# Fitting a nanobody to toxin RelG

The site on toxin RelG posed a mixed chemical problem: a binder had to accommodate hydrophobic side chains, acidic and basic groups, and the backbone of a strand, all close together.

Target sequence: MVWTIEFQEKPLKQLEKLGKTNATRIVSFLTDRIAMDGNPRRTGQALQGSELGNYWRYRVGDYRILCDIQDNKLVVLVIEIGHRKEVYR

Starting nanobody: QVQLVESGGGLVQAGGSLRLSCAASGITFRYYTMGWYRQAPGKERELVAGIIVLVDKTYYADSVKGRFTISRDNAKNTVYLQMNSLKPEDTAVYYCAATSLSNVDKRYWGQGTQVTVSS

Predicted structure:
């Protein structure tokens, strides 16, 4: 099975703001480790208390990548990119 | 209106080089994966090379690795395919494609440009 990575508009904007090093690391993880693997649930974790069980979270360095795994379309939809809470200013 | 316009095809001897260009208009270039596909007579269209523009991540078919290089110029909304060490087996119509990162069903194709590699 061939999976495809798709991005909602918000995470695309987030990638742009991260700079090329972090954005490349995240995109490469999603394409090389998740889509090419053929099983997007092999790594990462389901969100606890998920109403549908299709919401999946991956870790890439200090970032958390929230995805909607759409089995019917073979699409992993990136819906949010989060960073660990920063400590103090 | 989305347009992809290829150029740079032609006739070249084996071992030679060609550079293809694809100018894109009507899209937000950085939010697309740009690609080159090729189709020889009697064969299916196959991926040759691609680039995820936003992060400059490239990928290639095994048959062209080390010989072909994809690149882009964001200011010109243009993607290039540098083809070196050409072989007769590379003879095909080469197509530029643009696929939206935010909607994988939104894909656009150019008209194609003929590349012919003679012995």
């Amino acid at each position: 099975m061939v999976w495809t990575i798709e991005f909602q508009e918000k995470p695309l904007k987030q990638l742009e703001k991260l700079g090329k090093t972090n954005a490349t690391r995240i995109v490469s993880f999603l394409t090389d480790r998740i889509a090419m693997d053929g099983n997007p649930r092999r790594t990462g974790q389901a969100l606890q208390g998920s109403e549908l069980g299709n919401y999946w979270r991956y870790r890439v360095g200090d970032y958390r990548i929230l995805c909607d795994i759409q089995d019917n379309k073979l699409v992993v939809l990136v819906i949010e990119i989060g960073h660990r809470k920063e400590v103090y200013r | 209106q989305v347009q992809l316009v290829e150029s740079g095809g032609g006739l070249v001897q084996a071992g030679g080089s060609l550079r293809l260009s694809c100018a894109a208009s009507g899209i937000t270039f950085r939010y697309y994966t740009m690609g080159w596909y090729r189709q020889a007579p009697g064969k299916e269209r196959e991926l040759v090379a691609g680039i995820i523009v936003l992060v400059d991540k490239t990928y290639y078919a095994d048959s062209v690795k080390g010989r072909f290089t994809i690149s882009r110029d964001n200011a010109k909304n243009t993607v290039y395919l540098q083809m070196n060490s050409l072989k007769p087996e590379d003879t095909a119509v080469y197509y530029c494609a643009a696929t939206s990162l935010s909607n994988v069903d939104k894909r656009y194709w150019g008209q194609g440009t003929q590349v012919t590699v003679s012995s």

All structures and binding effects here were computed and would need confirming by experiment. Numbering runs sequentially along each chain, without an antibody scheme. Each variant was compared with the parent sequence, the best design up to that point, and swaps were carried forward only where stated.

## 1. V55L

The binder's Val55, in CDR2, lay against the target's helical Ala23, Thr24 and Val27, with a backbone hydrogen bond to Thr24. The predicted effect of V55L on binding was strongly unfavorable. No reliable binding arrangement emerged, perhaps because the longer leucine crowded the helix.

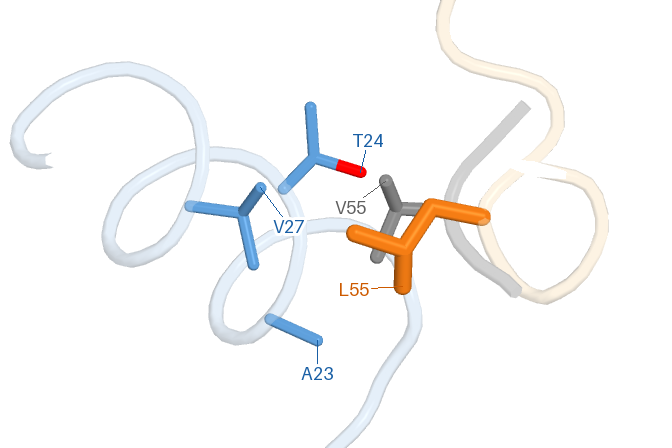
V55L near target Ala23, Thr24 and Val27, with the old side chain gray, the new one orange and target residues blue. The close-ups each come from a single predicted structure, whose polar contacts are dashed; the text goes by what most predictions agree on, which may be fewer bonds.

## 2. V104E

In CDR3, Val104 contacted the target's Thr4 and Glu6, making a backbone hydrogen bond to the latter. Swapped into the parent sequence, V104E severely impaired predicted binding. The complex could not be modelled convincingly; an acid beside Glu6 was plausibly repelled.

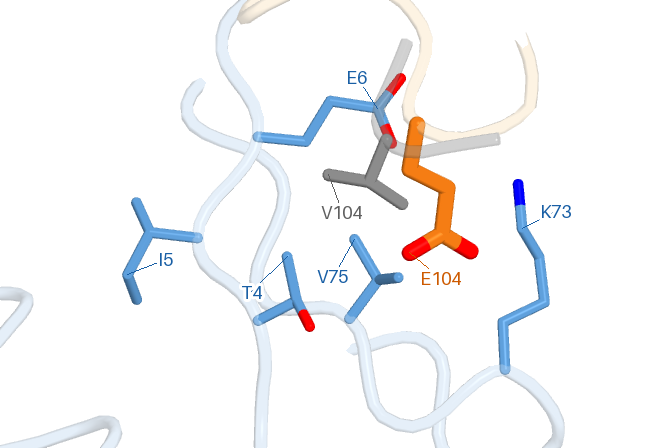
V104E with target Thr4, Ile5, Glu6, Lys73 and Val75.

## 3. R30Y

Arg30, in CDR1, formed a salt bridge with the target's Glu16. Next to the parent sequence, the R30Y variant was predicted to bind far worse. Its placement became uncertain, probably because neutral tyrosine could not replace the charge pairing.

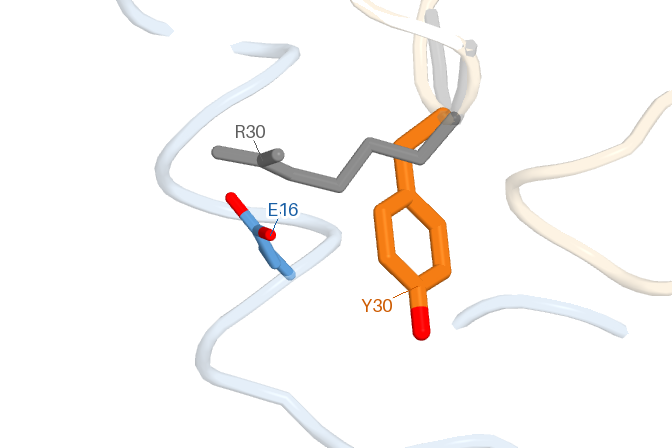
R30Y, overlaid on the earlier design's pose, beside target Glu16.

## 4. L101Y

CDR3's Leu101 nestled against the target's Phe7 and Leu12, and shared a backbone-to-backbone hydrogen bond with Phe7. The L101Y form was expected to grip much less tightly. No dependable complex resulted, suggesting that a bulky, polar-tipped ring fitted this hydrophobic spot poorly.

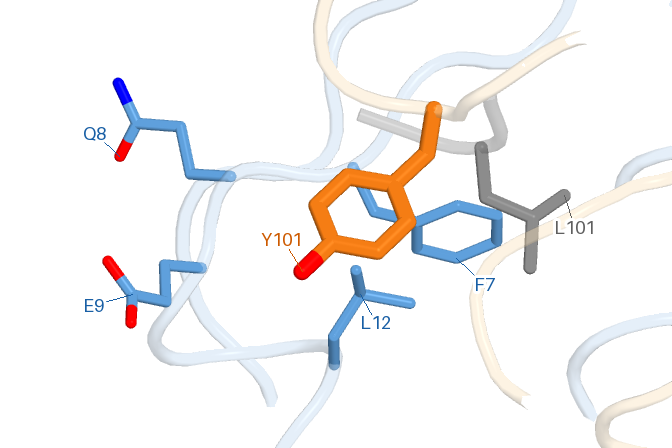
L101Y, overlaid on the earlier design's pose, near target Phe7, Gln8, Glu9 and Leu12.

## 5. L101I

The same leucine, beside the target's Phe7 and Leu12, became isoleucine. The computed effect was heavily unfavorable, again without a trustworthy arrangement. These isomers differ in where they branch, so shape seemed to matter beyond hydrophobicity.

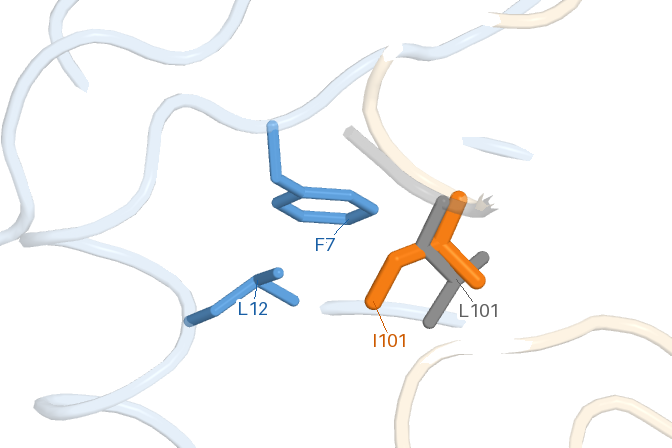
L101I, overlaid on the earlier design's pose, near target Phe7 and Leu12.

## 6. T33R

CDR1's Thr33 had no consistent contact with the target. The T33R swap boosted predicted binding and entered the parent sequence. Arginine hydrogen-bonded to the backbone of the target's Ile5, apparently reaching a strand that threonine was too short to engage.

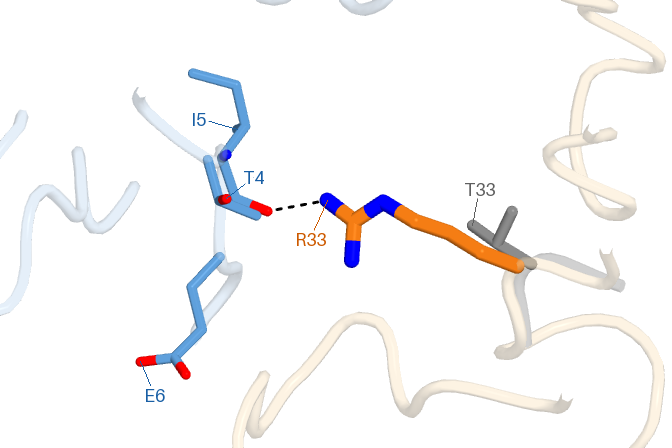
T33R with target Thr4, Ile5 and Glu6.

## 7. S102Y

Ser102, in CDR3, only grazed the target's Glu6, Phe7 and Leu12. The S102Y variant was predicted to bind worse than the parent sequence. Tyrosine rested against Gln8, Glu9 and Leu12, but this added contact did not explain the decline.

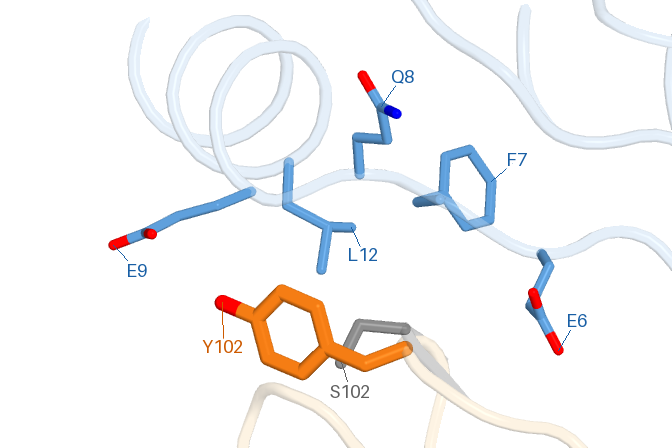
S102Y with target Glu6, Phe7, Gln8, Glu9 and Leu12.

## 8. N103G

Neighboring Asn103 brushed the target's Glu6. The N103G form had a far looser modelled grip. Glycine still skimmed Glu6, but the binder's Val104 lost its packing on Thr4 and Glu6 and its backbone hydrogen bond. Extra flexibility may have unsettled CDR3.

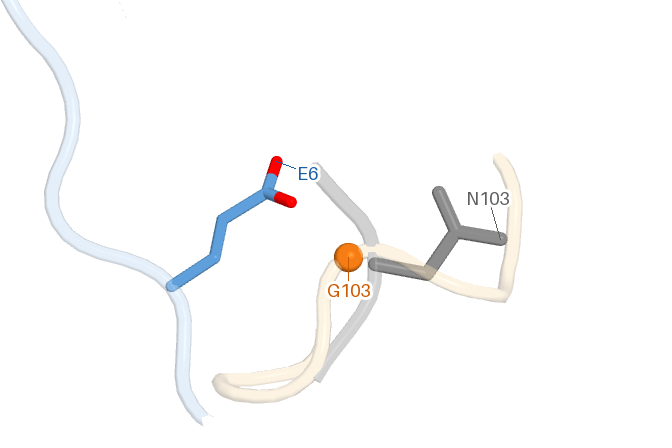
N103G beside target Glu6.

## 9. I52Y and L54T

In CDR2, Ile52 lightly touched the target's Val27 and Thr31, while Leu54 lay against Leu15 and Glu16. Together, I52Y and L54T had a very unfavorable predicted effect. No credible arrangement remained; crowding at 52, lost hydrophobic contact at 54, or both could have contributed.

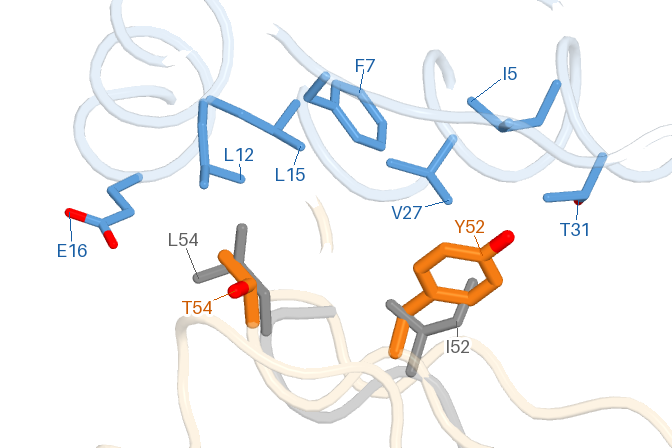
I52Y and L54T with target residues including Leu15, Glu16, Val27 and Thr31.

## 10. V104Y

Val104, on the target's Thr4 and Glu6, was next replaced by tyrosine. This swap impaired computed binding. Both contacts and the backbone hydrogen bond survived, leaving no obvious cause, although compact valine may simply have suited the strand better.

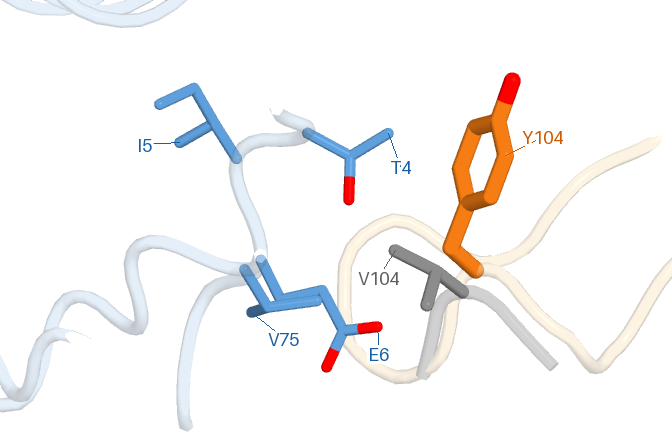
V104Y with target Thr4, Ile5, Glu6 and Val75.

## 11. K57Q and D105I

CDR2's Lys57 contacted the target's Ser28 and formed a salt bridge with Asp32; CDR3's Asp105 hardly reached Lys73. The variant carrying K57Q and D105I was predicted to bind much worse. Gln57 touched and hydrogen-bonded to Ser28, while Ile105 had no lasting contact. Losing the salt bridge was a plausible cause, though neither swap was tested alone.

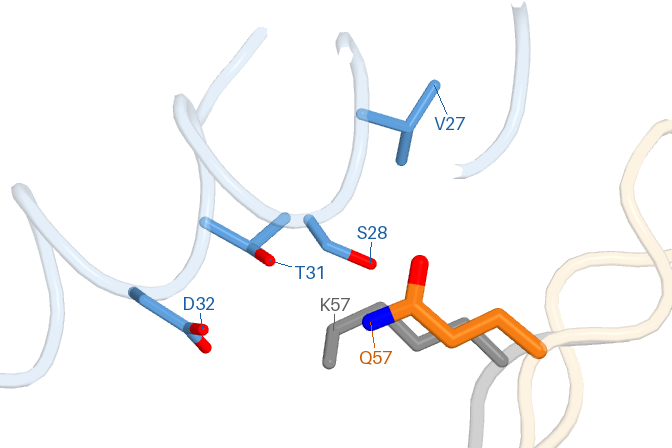
K57Q with target Val27, Ser28, Thr31 and Asp32.

## 12. I52L and L101F

The binder's Ile52 skirted the target's Val27 and Thr31, and Leu101 sat on Phe7 and Leu12. The form with I52L and L101F was expected to grip far less tightly. Leu52 grazed only Val27, and Phe101 kept leucine's contacts, including the hydrogen bond. So little change left the loss unexplained, though it echoed the earlier swaps at 101.

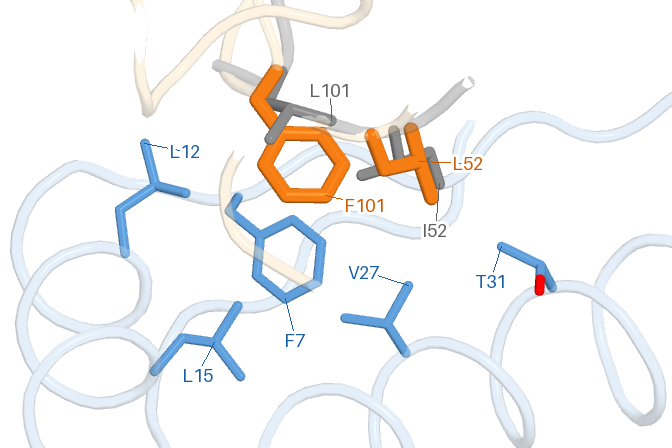
L101F and I52L with target Phe7, Leu12, Leu15, Val27 and Thr31.

## 13. R30Y and S102I

The binder's Arg30 paired with the target's Glu16, while Ser102 skimmed Glu6, Phe7 and Leu12. The predicted effect of R30Y with S102I was sharply unfavorable. Ile102 settled against Leu12, but Tyr30 scarcely met Glu16. Since R30Y alone had fared similarly, the missing salt bridge could have been enough.

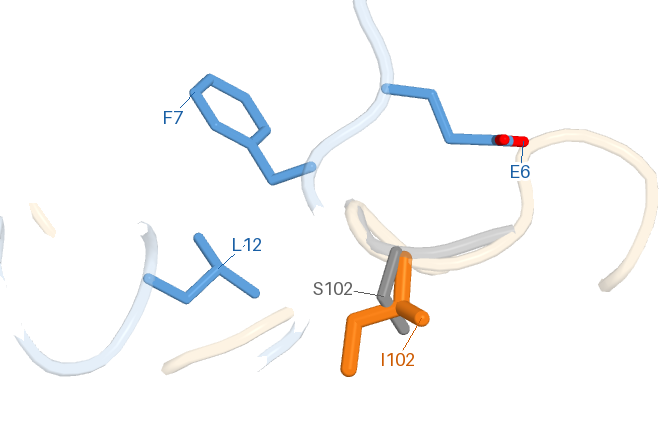
S102I with target Glu6, Phe7 and Leu12.

## 14. Y31D

CDR1's Tyr31 covered the target's Leu12 and Glu16, hydrogen-bonding to the latter. Y31D left predicted binding essentially unaltered and was not kept. Aspartate put a like charge near Glu16, and the binder's Asp56 lost a salt bridge with the target's Lys20. New packing by the binder's Ile52 on Val27, and Lys57 on Val27 and Thr31, may have compensated.

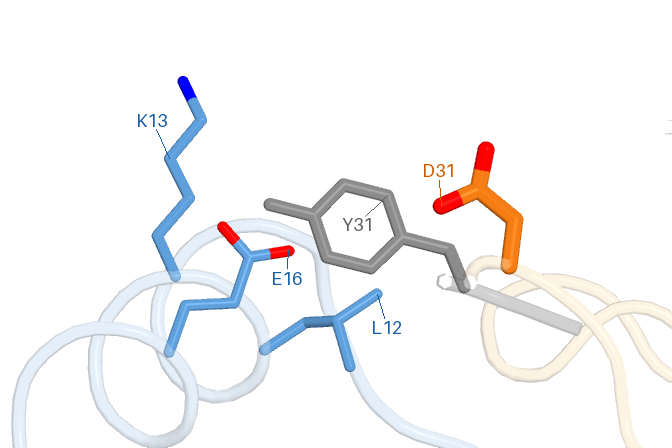
Y31D with target Leu12, Lys13 and Glu16.

## 15. L54S

Leu54, against the target's Leu15 and Glu16, became serine. This variant was predicted to bind worse. Ser54 made no stable contact, and the binder lost its Arg30 salt bridge and its packing on Leu12 by Tyr31 and on Thr24 by Val55. Despite new contacts with the target's Val27 and Met36, removing leucine apparently cost its neighbors their support.

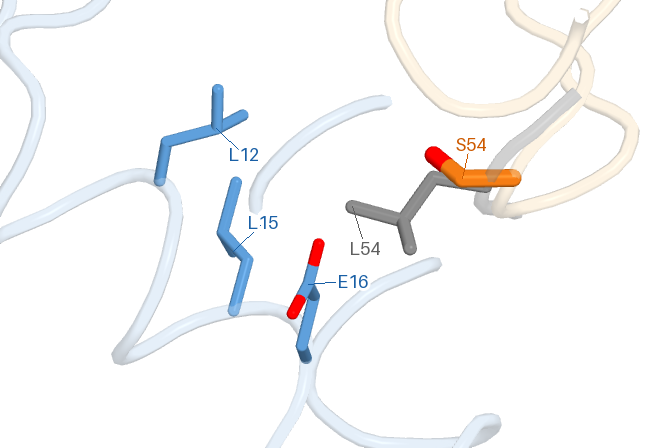
L54S with target Leu12, Leu15 and Glu16.

## 16. Y31R and T58P

The binder's Tyr31 engaged the target's Leu12 and Glu16, whereas CDR2's Thr58 had no regular contact. With Y31R and T58P, the modelled grip tightened, and both swaps joined the parent sequence. Arg31 kept the packing and formed salt bridges with Glu9 and Glu16; Pro58 likewise lacked steady contact. Elsewhere, the binder's Ile52 settled onto Val27, and Asp56 lost its bridge to Lys20. Charge complementarity offered a likely reason, but a contribution from proline could not be excluded.

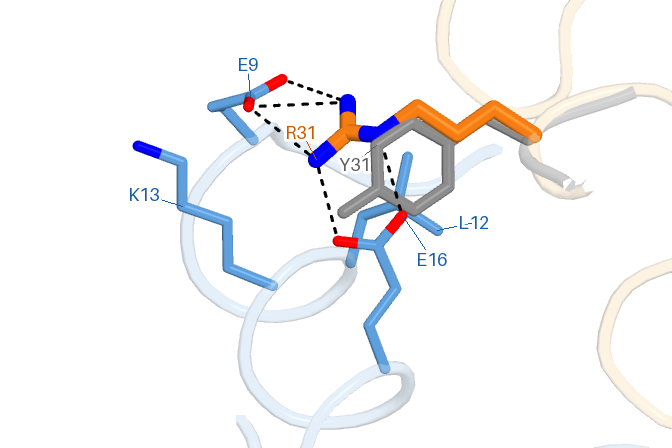
Y31R with target Glu9, Leu12, Lys13 and Glu16.

## 17. L54Y

Tyrosine replaced Leu54 at its contact with the target's Leu15 and Glu16. The computed effect was markedly unfavorable. Tyr54 touched Glu16 and Lys20, with backbone-involving hydrogen bonds to both, but left Leu15. The binder's Arg31 stopped packing on Glu16, while Lys57 and Tyr59 gained contacts around Thr31. As with serine, losing leucine's fit against Leu15 probably outweighed the gains.

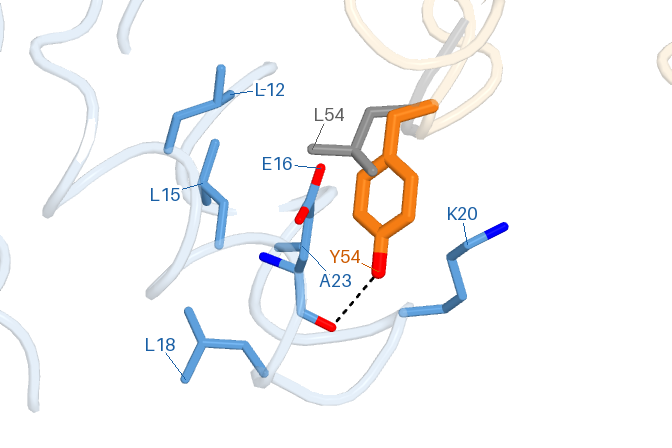
L54Y with target Leu12, Leu15, Glu16, Leu18, Lys20 and Ala23.

## 18. S102R

Ser102 still made only glancing contact with the target's Glu6, Phe7 and Leu12. The S102R swap boosted predicted binding and was kept. Arginine lay against Gln8, Glu9 and Leu12, as tyrosine had, but added a salt bridge with Glu9, which probably made the difference. The binder's Val104 gave up a contact with the target's Val75.

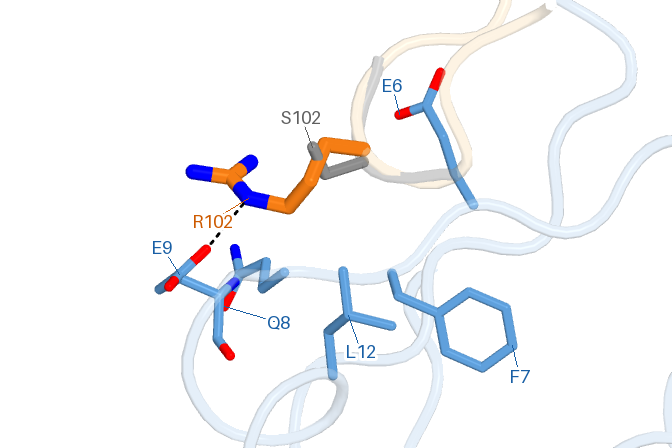
S102R with target Glu6, Phe7, Gln8, Glu9 and Leu12.

## The best design

The best design combined Y31R, T33R, T58P and S102R. It was predicted to bind far better than the starting nanobody, with a confidently modelled interface.

Final sequence: QVQLVESGGGLVQAGGSLRLSCAASGITFRRYRMGWYRQAPGKERELVAGIIVLVDKPYYADSVKGRFTISRDNAKNTVYLQMNSLKPEDTAVYYCAATSLRNVDKRYWGQGTQVTVSS

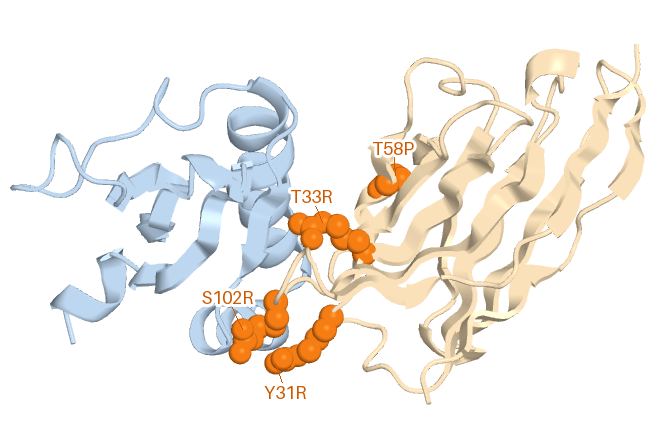
The final complex, with the target pale blue, the binder pale orange and side chains differing from the start as orange spheres.

## What RelG asked of a binder

The predictions favored positive charges facing the target's acids: Arg30 and Arg31 at Glu16, Arg31 and Arg102 at Glu9, and Lys57 at Asp32, although the swaps to Arg31 and from Lys57 were never isolated. Along the target's strand, they favored hydrogen bonds from Arg33 to Ile5, Leu101 to Phe7 and Val104 to Glu6, with Asn103 apparently steadying the loop.

Hydrophobic contacts fared best with the original aliphatic shapes: the binder's Leu54 on Leu15, Val55 and Ile52 around Val27, Leu101 on Phe7 and Val104 on Thr4. The predictions argued against aromatic rings at these positions wherever tried, and against even close substitutes at 55 and 101. They also disfavored tyrosine at 30 or 102, serine at 54, glycine at 103 and glutamate at 104.